Q: What surface does this antibody Fv cover on its target, a UPF0033 domain-containing protein from a Candidatus Lokiarchaeota archaeon?
The target sequence is: MRLEEMNEIPNYVDLTCTNLMLKLKINLKKLGEGKVLEFYSNREQFDNIKKPFSKNGYQIEANQVDDNKYHIRIGKK
The starting binder is: VH: EVQLVESGGGLVQPGGSLRLSCAASGFTIYRSDMHWVRQAPGKGLEWVARIIPNLGVTRYADSVKGRFTISADTSKNTAYLQMNSLRAEDTAVYYCSRKGLSFSPGSYVWGQGTLVTVSS VL: DIQMTQSPSSLSASVGDRVTITCRASQDDNLPVAWYQQKPGKAPKLLIYSDDNLQSGVPSRFSGSRSGTDFTLTISSLQPEDFATYYCQQTFKVPLTFGQGTKVEIK

Here is the predicted structure of the unmutated complex.
């Protein structure tokens, strides 16, 4: 196991929509069953990922944690 | 087995205090989105408070803000609701629940509820 | 705050009927909504999450849909065990408001 239990959730608020989508596609392919990918996004990013990933077998949950900052959780259905 | 068990409800006078507990088993509350939801007799559901322990996030409904405090003890895998300055309109069954991705065991699980009665 | 206006407040239907319950959010057209079933003396049980996703273990006769700020729970063929009160909830923005509930009675 090479990854330490990092407690810090990645902050993607400043990524472009294209770079976010690519990063999520890569990380979700690596994601084991029952596991969750977590990160912070802004509202526009959440709005852009909700529909495409929901239609492709993922479940998404979002919780506002600060002004224009959302805690996103994504897992495979 | 994933389970939430509330305790600490009872009869209390207006202005009194009570602490509710929500003991979790089958999952760890540290990364969980934990909530208290209440239901007054014959009424609908009302969201009360939220804690996400690993993020240090707490939020409250306006009706309880300043009077109720949600907290978590991750070593005991238990969430708490400290209720101060209780009023008659706080009379309800109090549920704890976990909000999360629903494909995982324990996501959106609810406890059985604990009754709080605020009466002279 | 986002208001969730649920209708009808109650309905009566026969076994086998198609039942539709609606919920309208006062604002925000991308608001995730959940649906719960609650039987007397019991905690709510999740049926549908994120508008239209069926919770594991929930019968396939339950479905959810969204059109803008309008959300619908459908029971395609009502069963005797579906006698309950149903609630919608927006699950995104604090306060996480519920609809006022719909009581479904079976004749």
């Amino acid at each position: 196991m090479r990854l330490e239990e990092m407690n810090e959730i990645p902050n993607y608020v400043d990524l472009t929509c294209t770079n976010l989508m690519l990063k999520l596609k890569i990380n979700l392919k690596k994601l084991g069953e029952g596991k969750v990918l977590e990160f912070y996004s802004n509202r526009e990013q959440f709005d852009n990922i909700k529909k495409p990933f929901s239609k492709n077998g993922y479940q998404i949950e979002a919780n506002q944690v600060d002004d224009n900052k959302y805690h996103i959780r994504i897992g495979k259905k | 087995e994933v389970q939430l068990v509330e305790s600490g409800g009872g009869l209390v006078q207006p202005g009194g205090s009570l602490r509710l507990s929500c003991a979790a088993s089958g999952f760890t509350i540290y990364r969980s989105d934990m909530h208290w939801v209440r239901q007054a007799p014959g009424k609908g559901l009302e969201w009360v408070a939220r804690i996400i322990p690993n993020l240090g996030v707490t939020r409250y409904a306006d009706s309880v803000k300043g009077r109720f405090t949600i907290s978590a003890d991750t070593s005991k895998n238990t969430a708490y609701l400290q209720m101060n300055s209780l009023r008659a309109e706080d009379t309800a069954v109090y549920y704890c629940s976990r909000k999360g991705l629903s494909f995982s065991p324990g996501s959106y699980v609810w406890g059985q509820g604990t009754l709080v009665t605020v009466s002279s | 705050d986002i208001q969730m206006t649920q209708s009808p407040s109650s309905l009566s239907a026969s076994v086998g009927d198609r039942v539709t319950i609606t919920c309208r959010a006062s604002q925000d057209d991308n608001l995730p909504v959940a649906w719960y079933q609650q039987k007397p003396g019991k905690a709510p049980k999740l049926l549908i999450y994120s508008d239209d996703n069926l919770q594991s273990g929930v019968p396939s006769r339950f479905s959810g849909s969204r059109s803008g700020t309008d959300f619908t729970l459908t029971i395609s063929s009502l069963q005797p065990e579906d006698f309950a009160t149903y609630y919608c909830q927006q699950t995104f923005k604090v306060p996480l408001t519920f609809g006022q509930g719909t009581k479904v009675e079976i004749k």

A: Mainly a run of strands, including target Gln59 to Val65 and Arg73, and a helix carrying Arg43, Phe46, Asp47 and Lys50. The heavy chain lies over the strands, and the light chain reaches the helix. Numbering is sequential along each chain, and binder residues are marked heavy-chain or light-chain. Every structure and binding outcome here is a prediction, with no measurement behind it. Each design is compared with the parent, the best design so far.

Q: Is light-chain Asp28Asn predicted to impair binding?

A: Yes, predicted binding is impaired. In CDR-L1, the aspartate forms a salt bridge with target Arg43. Asparagine keeps the size but drops the charge, which probably explains the loss, though the design yields no reliable pose to inspect.

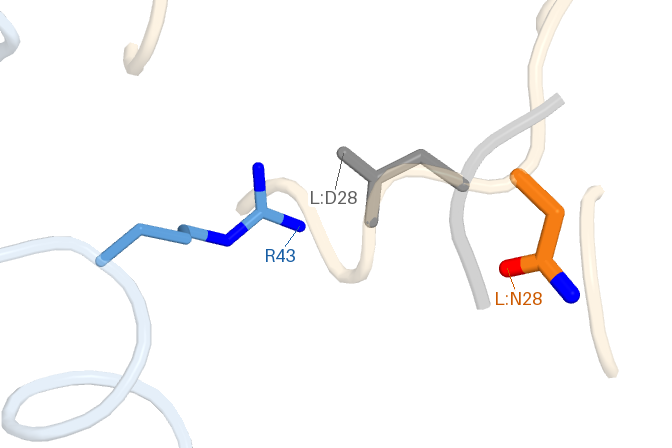
Light-chain Asp28Asn near target Arg43, with the old side chain gray, the new one orange and target residues blue. Here and below, any dashes link polar atoms that lie close in one sampled model; only those that persist from model to model count as bonds in the text.

Q: Does the heavy-chain Leu101Ile variant hold the target more tightly?

A: Seemingly not; its modelled grip stays similar. This CDR-H3 leucine rests against target Val36, Gln59 to Glu61, Arg73 and Ile74. Isoleucine keeps only Arg73, and heavy-chain Val57 leaves target Val65, so the leucine's broad contact may be worth little.

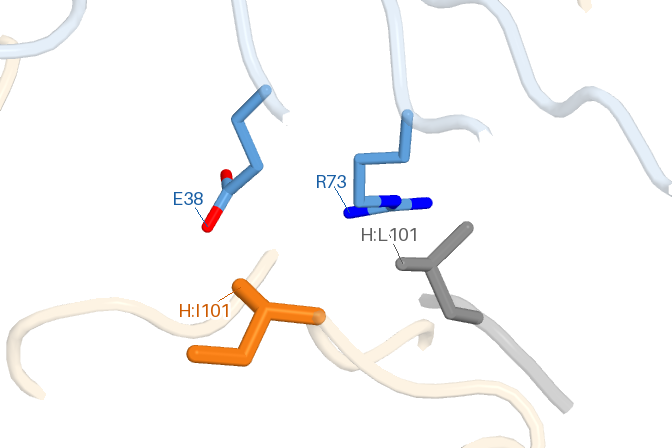
Heavy-chain Leu101Ile near target Glu38 and Arg73, with the old binder laid onto the new pose.

Q: True or false: heavy-chain Tyr108His weakens predicted binding.

A: False; predicted binding barely shifts. Either ring at this CDR-H3 position only grazes target Glu61. Heavy-chain Lys99 loses its hydrogen bond to target Asn63, at no evident cost.

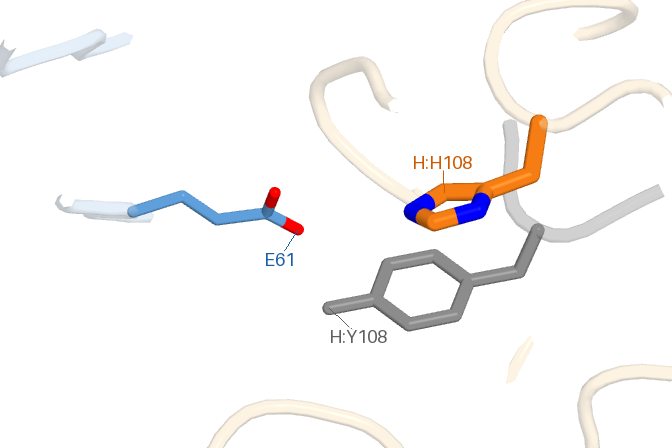
Heavy-chain Tyr108His near target Glu61.

Q: Does heavy-chain Ile52Trp impair binding in the model?

A: No; modelled binding is left intact. The CDR-H2 isoleucine skims target Asn63 and Arg73, whereas tryptophan leans on Val65. Light-chain Lys93 also comes near the like-charged target Arg43. There seems to be room for bulk, but no reward.

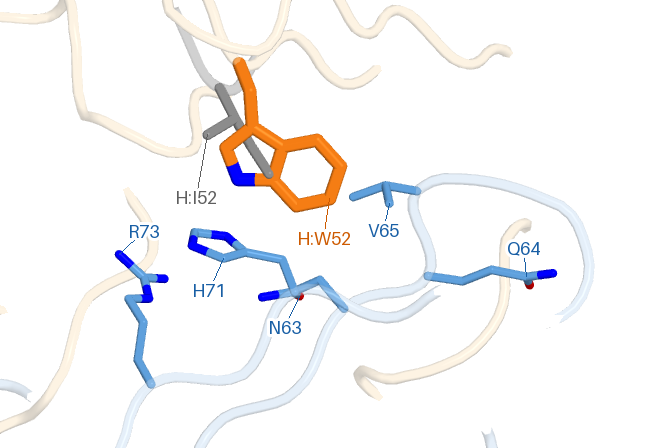
Heavy-chain Ile52Trp near target Asn63, Val65 and Arg73.

Q: Is the heavy-chain Leu101Phe variant expected to hold on more tightly?

A: Seemingly not; the expected grip is similar. Of the leucine's partners, the ring keeps target Glu61 and Arg73. Heavy-chain Tyr30 and Arg31 pick up target Met1 and Glu5 respectively, yet this exchange of greasy side chains brings no net gain.

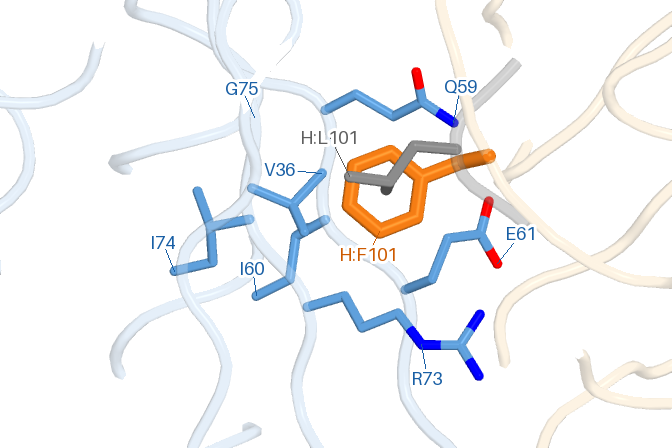
Heavy-chain Leu101Phe near target Val36, Glu61 and Arg73.

Q: True or false: light-chain Asn30Gln makes a weaker binder in the predictions.

A: True, it is predicted to be weaker. The CDR-L1 asparagine hydrogen-bonds to target Asp47 and Lys50, and its backbone also bonds to Lys50. Glutamine's extra carbon may push the amide out of position, but no dependable pose emerges to confirm that.

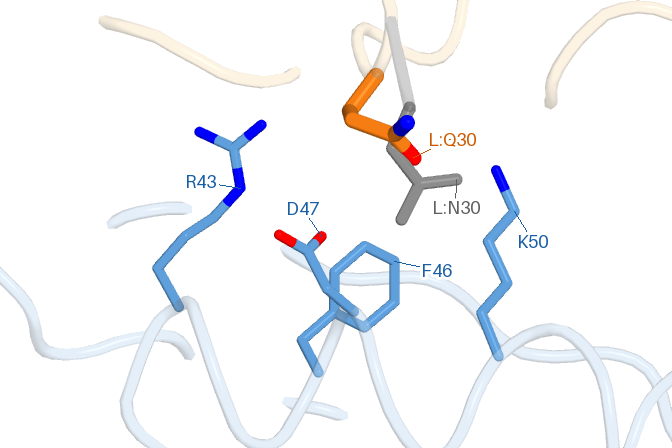
Light-chain Asn30Gln near target Asp47 and Lys50.

Q: Does light-chain Phe92Tyr impair computed binding?

A: Yes, computed binding suffers. This CDR-L3 ring nestles among target Arg43, Phe46, Ala62 and Tyr70. An added hydroxyl may be hard to fit or to satisfy in that largely nonpolar spot, although the variant's placement is too uncertain to tell.

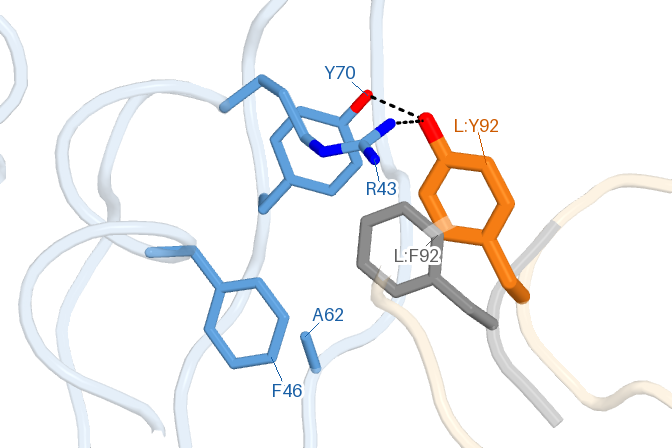
Light-chain Phe92Tyr near target Arg43, Phe46, Ala62 and Tyr70.

Q: Does the light-chain Lys93Arg variant grip more tightly in the model?

A: Apparently not; the modelled grip is much the same. The CDR-L3 lysine brushes target Gln64. Arginine keeps the positive charge and sits near target Arg43, an unfavorable pairing that seems tolerated.

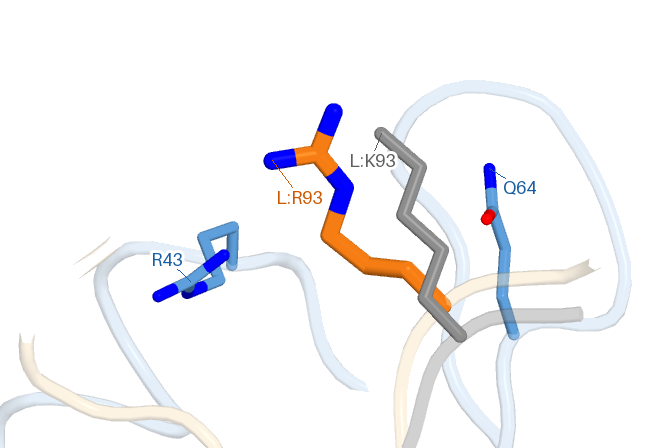
Light-chain Lys93Arg near target Arg43 and Gln64.

Q: True or false: light-chain Asp28Phe lowers predicted affinity.

A: True, predicted affinity falls. Phenylalanine cannot make the salt bridge to target Arg43, and the model finds no convincing pose. With both a small amide and a large ring faring worse, the negative charge is probably what matters in this parent.

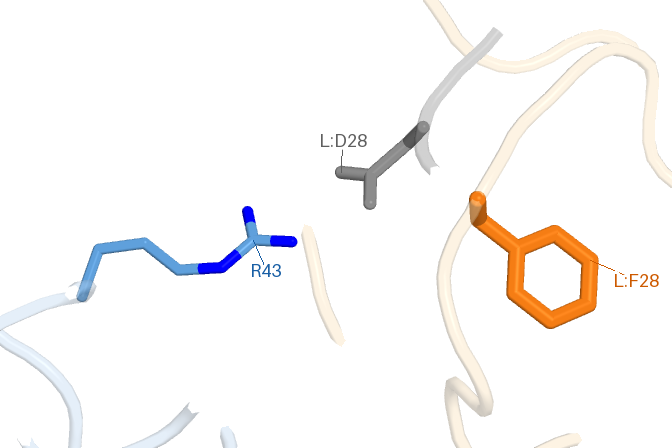
Light-chain Asp28Phe near target Arg43.

Q: Is light-chain Pro32Phe expected to impair binding?

A: No, it greatly improves predicted binding, and this design becomes the parent. The CDR-L1 proline meets only target Phe46. Phenylalanine adds Lys50, Ile60, Glu61 and Ala62, plausibly filling a hollow between helix and strand with nonpolar surface.

The pose shifts too, which may contribute. Heavy-chain Thr28 and Arg31 gain hydrogen bonds to target Glu5, and heavy-chain Arg50 switches from target Asn63 to the backbone of Val65. Heavy-chain Val57 and Arg59 let go of that valine.

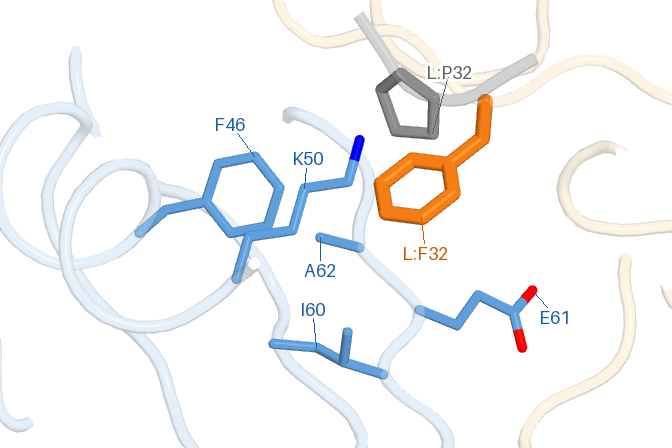
Light-chain Pro32Phe near target Phe46, Lys50, Ile60, Glu61 and Ala62.

Q: Does adding light-chain Phe92Leu tighten the modelled hold?

A: Seemingly yes, and it is carried forward. Leucine gives up the ring's contacts with target Arg43 and Asn63 but keeps Phe46, Ala62, Tyr70 and a backbone-to-backbone hydrogen bond with Gln64. A compact nonpolar side chain may fit best, consistent with the tyrosine result in the earlier parent.

Elsewhere, heavy-chain Leu101 gains target Arg73, while heavy-chain Thr28, Arg50 and Arg59 lose polar links to target Glu5, Val65 and Asp67 respectively.

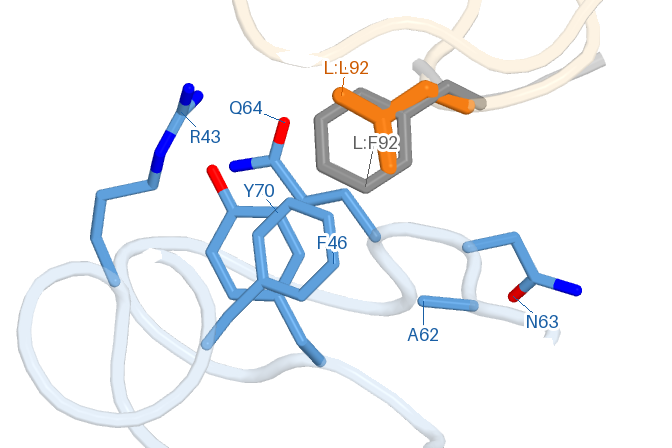
Light-chain Phe92Leu near target Phe46, Ala62, Gln64 and Tyr70.

Q: True or false: heavy-chain Asp33His weakens computed binding.

A: False, computed binding strengthens, making this the new parent. The CDR-H1 aspartate scarcely reaches target Asn63. Histidine lies against Asn63 and His71 and hydrogen-bonds to the latter, so a polar ring seems to supply both fit and bonding.

Heavy-chain Arg59 regains its salt bridge with target Asp67, and the backbone of light-chain Thr91 bonds to target Asn63. Heavy-chain Leu101 and Phe103 lose some packing around target Arg73 to Gly75.

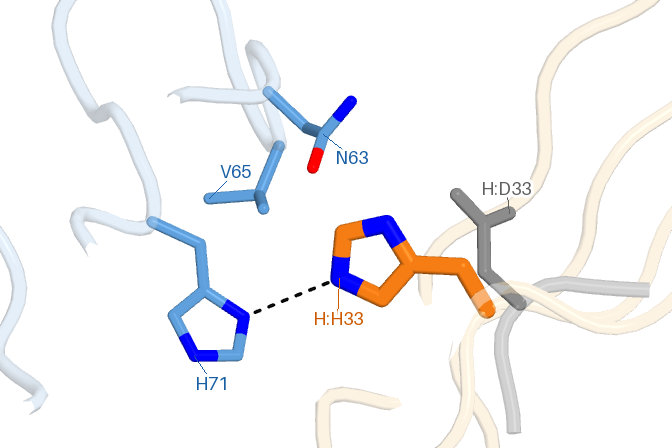
Heavy-chain Asp33His near target Asn63 and His71.

Q: In this parent, does heavy-chain Leu101Phe impair predicted binding?

A: No; predicted binding holds steady. The leucine now lies against target Glu5 and Glu38, and phenylalanine keeps only Glu38. Neither side chain can hydrogen-bond to these acids, which may be why the swap matters little.

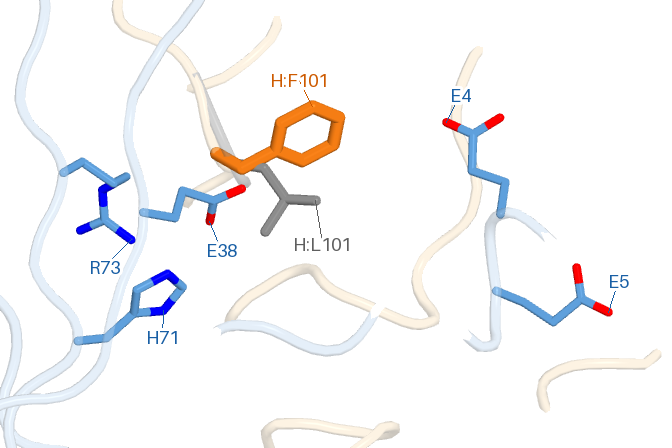
Heavy-chain Leu101Phe near target Glu5 and Glu38.

Q: Is the light-chain Phe32Trp variant predicted to hold on more tightly?

A: Seemingly not; its predicted grip stays similar. Tryptophan touches the same target residues, suggesting that phenylalanine already fills the space adequately. Heavy-chain Leu101 and Phe103 gain target Arg73 and Ile74 respectively, while light-chain Tyr49 loses a hydrogen bond to target Gln59.

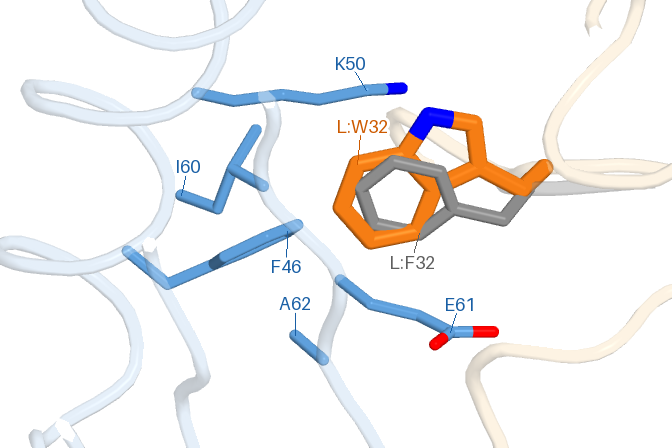
Light-chain Phe32Trp near target Phe46, Lys50, Ile60 and Ala62.

Q: True or false: heavy-chain Arg98Lys reduces expected affinity.

A: False; expected affinity hardly moves. The CDR-H3 arginine forms a salt bridge with target Glu5 but also sits near the positive Arg2. Lysine makes no lasting contact, so losing the attraction and the repulsion may cancel out. Heavy-chain Phe103 also gains target Ile74 and Gly75, and light-chain Asn53 bonds to target Gln59.

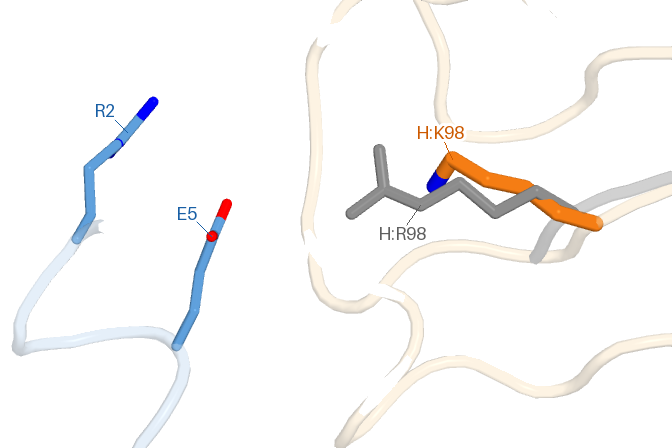
Heavy-chain Arg98Lys near target Arg2 and Glu5.

Q: Does heavy-chain His33Ile impair modelled binding?

A: Yes, modelled binding is impaired. Isoleucine only skims target Asn63, His71 and Arg73 and cannot hydrogen-bond to His71. Like aspartate, it apparently lacks histidine's combination of reach and bonding.

Heavy-chain Arg59 also trades its salt bridge with target Asp67 for a bond to the Val65 backbone. Light-chain Asp29 loses a salt bridge with target Arg43, and light-chain Thr91 its bond to target Asn63.

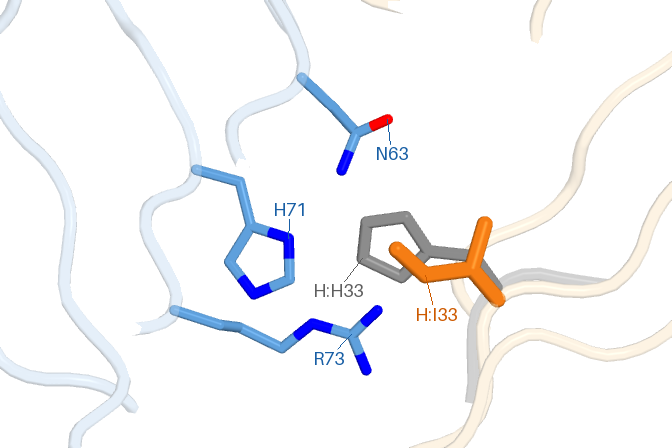
Heavy-chain His33Ile near target Asn63, His71 and Arg73, with the old binder laid onto the new pose.

Q: Does the heavy-chain Leu101Ser variant have a tighter predicted grip?

A: Seemingly yes, and it becomes the parent. Where leucine merely rests against target Glu5 and Glu38, serine hydrogen-bonds to Glu38. Heavy-chain Phe103 also gains target Ile74. A small hydroxyl probably suits this acidic neighborhood, which would fit the lack of gain from isoleucine or phenylalanine.

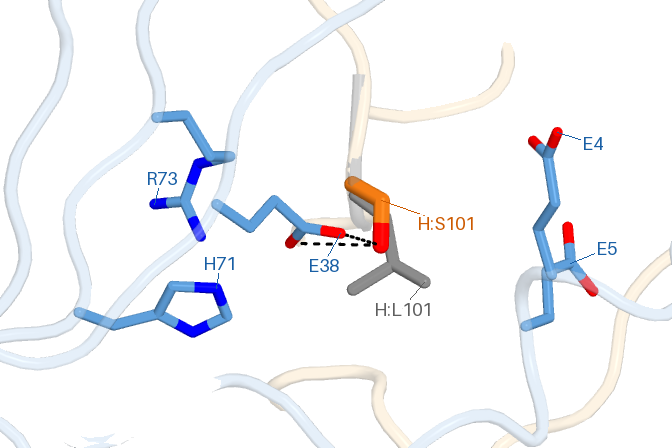
Heavy-chain Leu101Ser near target Glu5 and Glu38.

Q: Which design comes out best overall?

A: The one carrying light-chain Pro32Phe + Phe92Leu and heavy-chain Asp33His + Leu101Ser. It is predicted to bind far better than the start, and its interface is modelled with confidence.
Its sequence is: VH: EVQLVESGGGLVQPGGSLRLSCAASGFTIYRSHMHWVRQAPGKGLEWVARIIPNLGVTRYADSVKGRFTISADTSKNTAYLQMNSLRAEDTAVYYCSRKGSSFSPGSYVWGQGTLVTVSS VL: DIQMTQSPSSLSASVGDRVTITCRASQDDNLFVAWYQQKPGKAPKLLIYSDDNLQSGVPSRFSGSRSGTDFTLTISSLQPEDFATYYCQQTLKVPLTFGQGTKVEIK

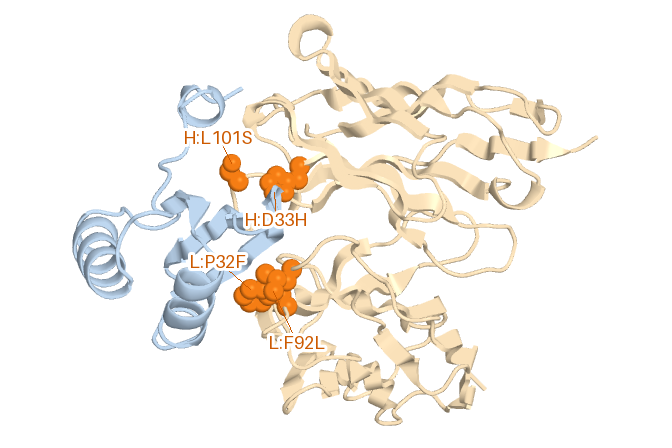
The final complex, with the target pale blue, the binder pale orange and side chains that differ from the start as orange spheres.

Q: What does this target want from a binder?

A: The predictions favor nonpolar packing around target Phe46 and Ala62, supplied by an aromatic ring at light-chain 32 and a compact leucine at light-chain 92. On the strands they favor polar partners: histidine at heavy-chain 33 for target His71, and serine at heavy-chain 101 for target Glu38.

Along the helix, they favor light-chain Asn30 for target Asp47 and Lys50, and a CDR-L1 acid for target Arg43. That acid is light-chain Asp28 at the start and Asp29 in the final pose. Heavy-chain Lys99 pairs with target Glu61 and heavy-chain Phe103 covers the nearby strands, though neither is tested by substitution.

The predictions argue against removing the charge at light-chain 28, lengthening light-chain Asn30, or placing tyrosine at light-chain 92 or isoleucine at heavy-chain 33. Extra bulk at heavy-chain 52 or 101, or beyond phenylalanine at light-chain 32, brings no predicted gain.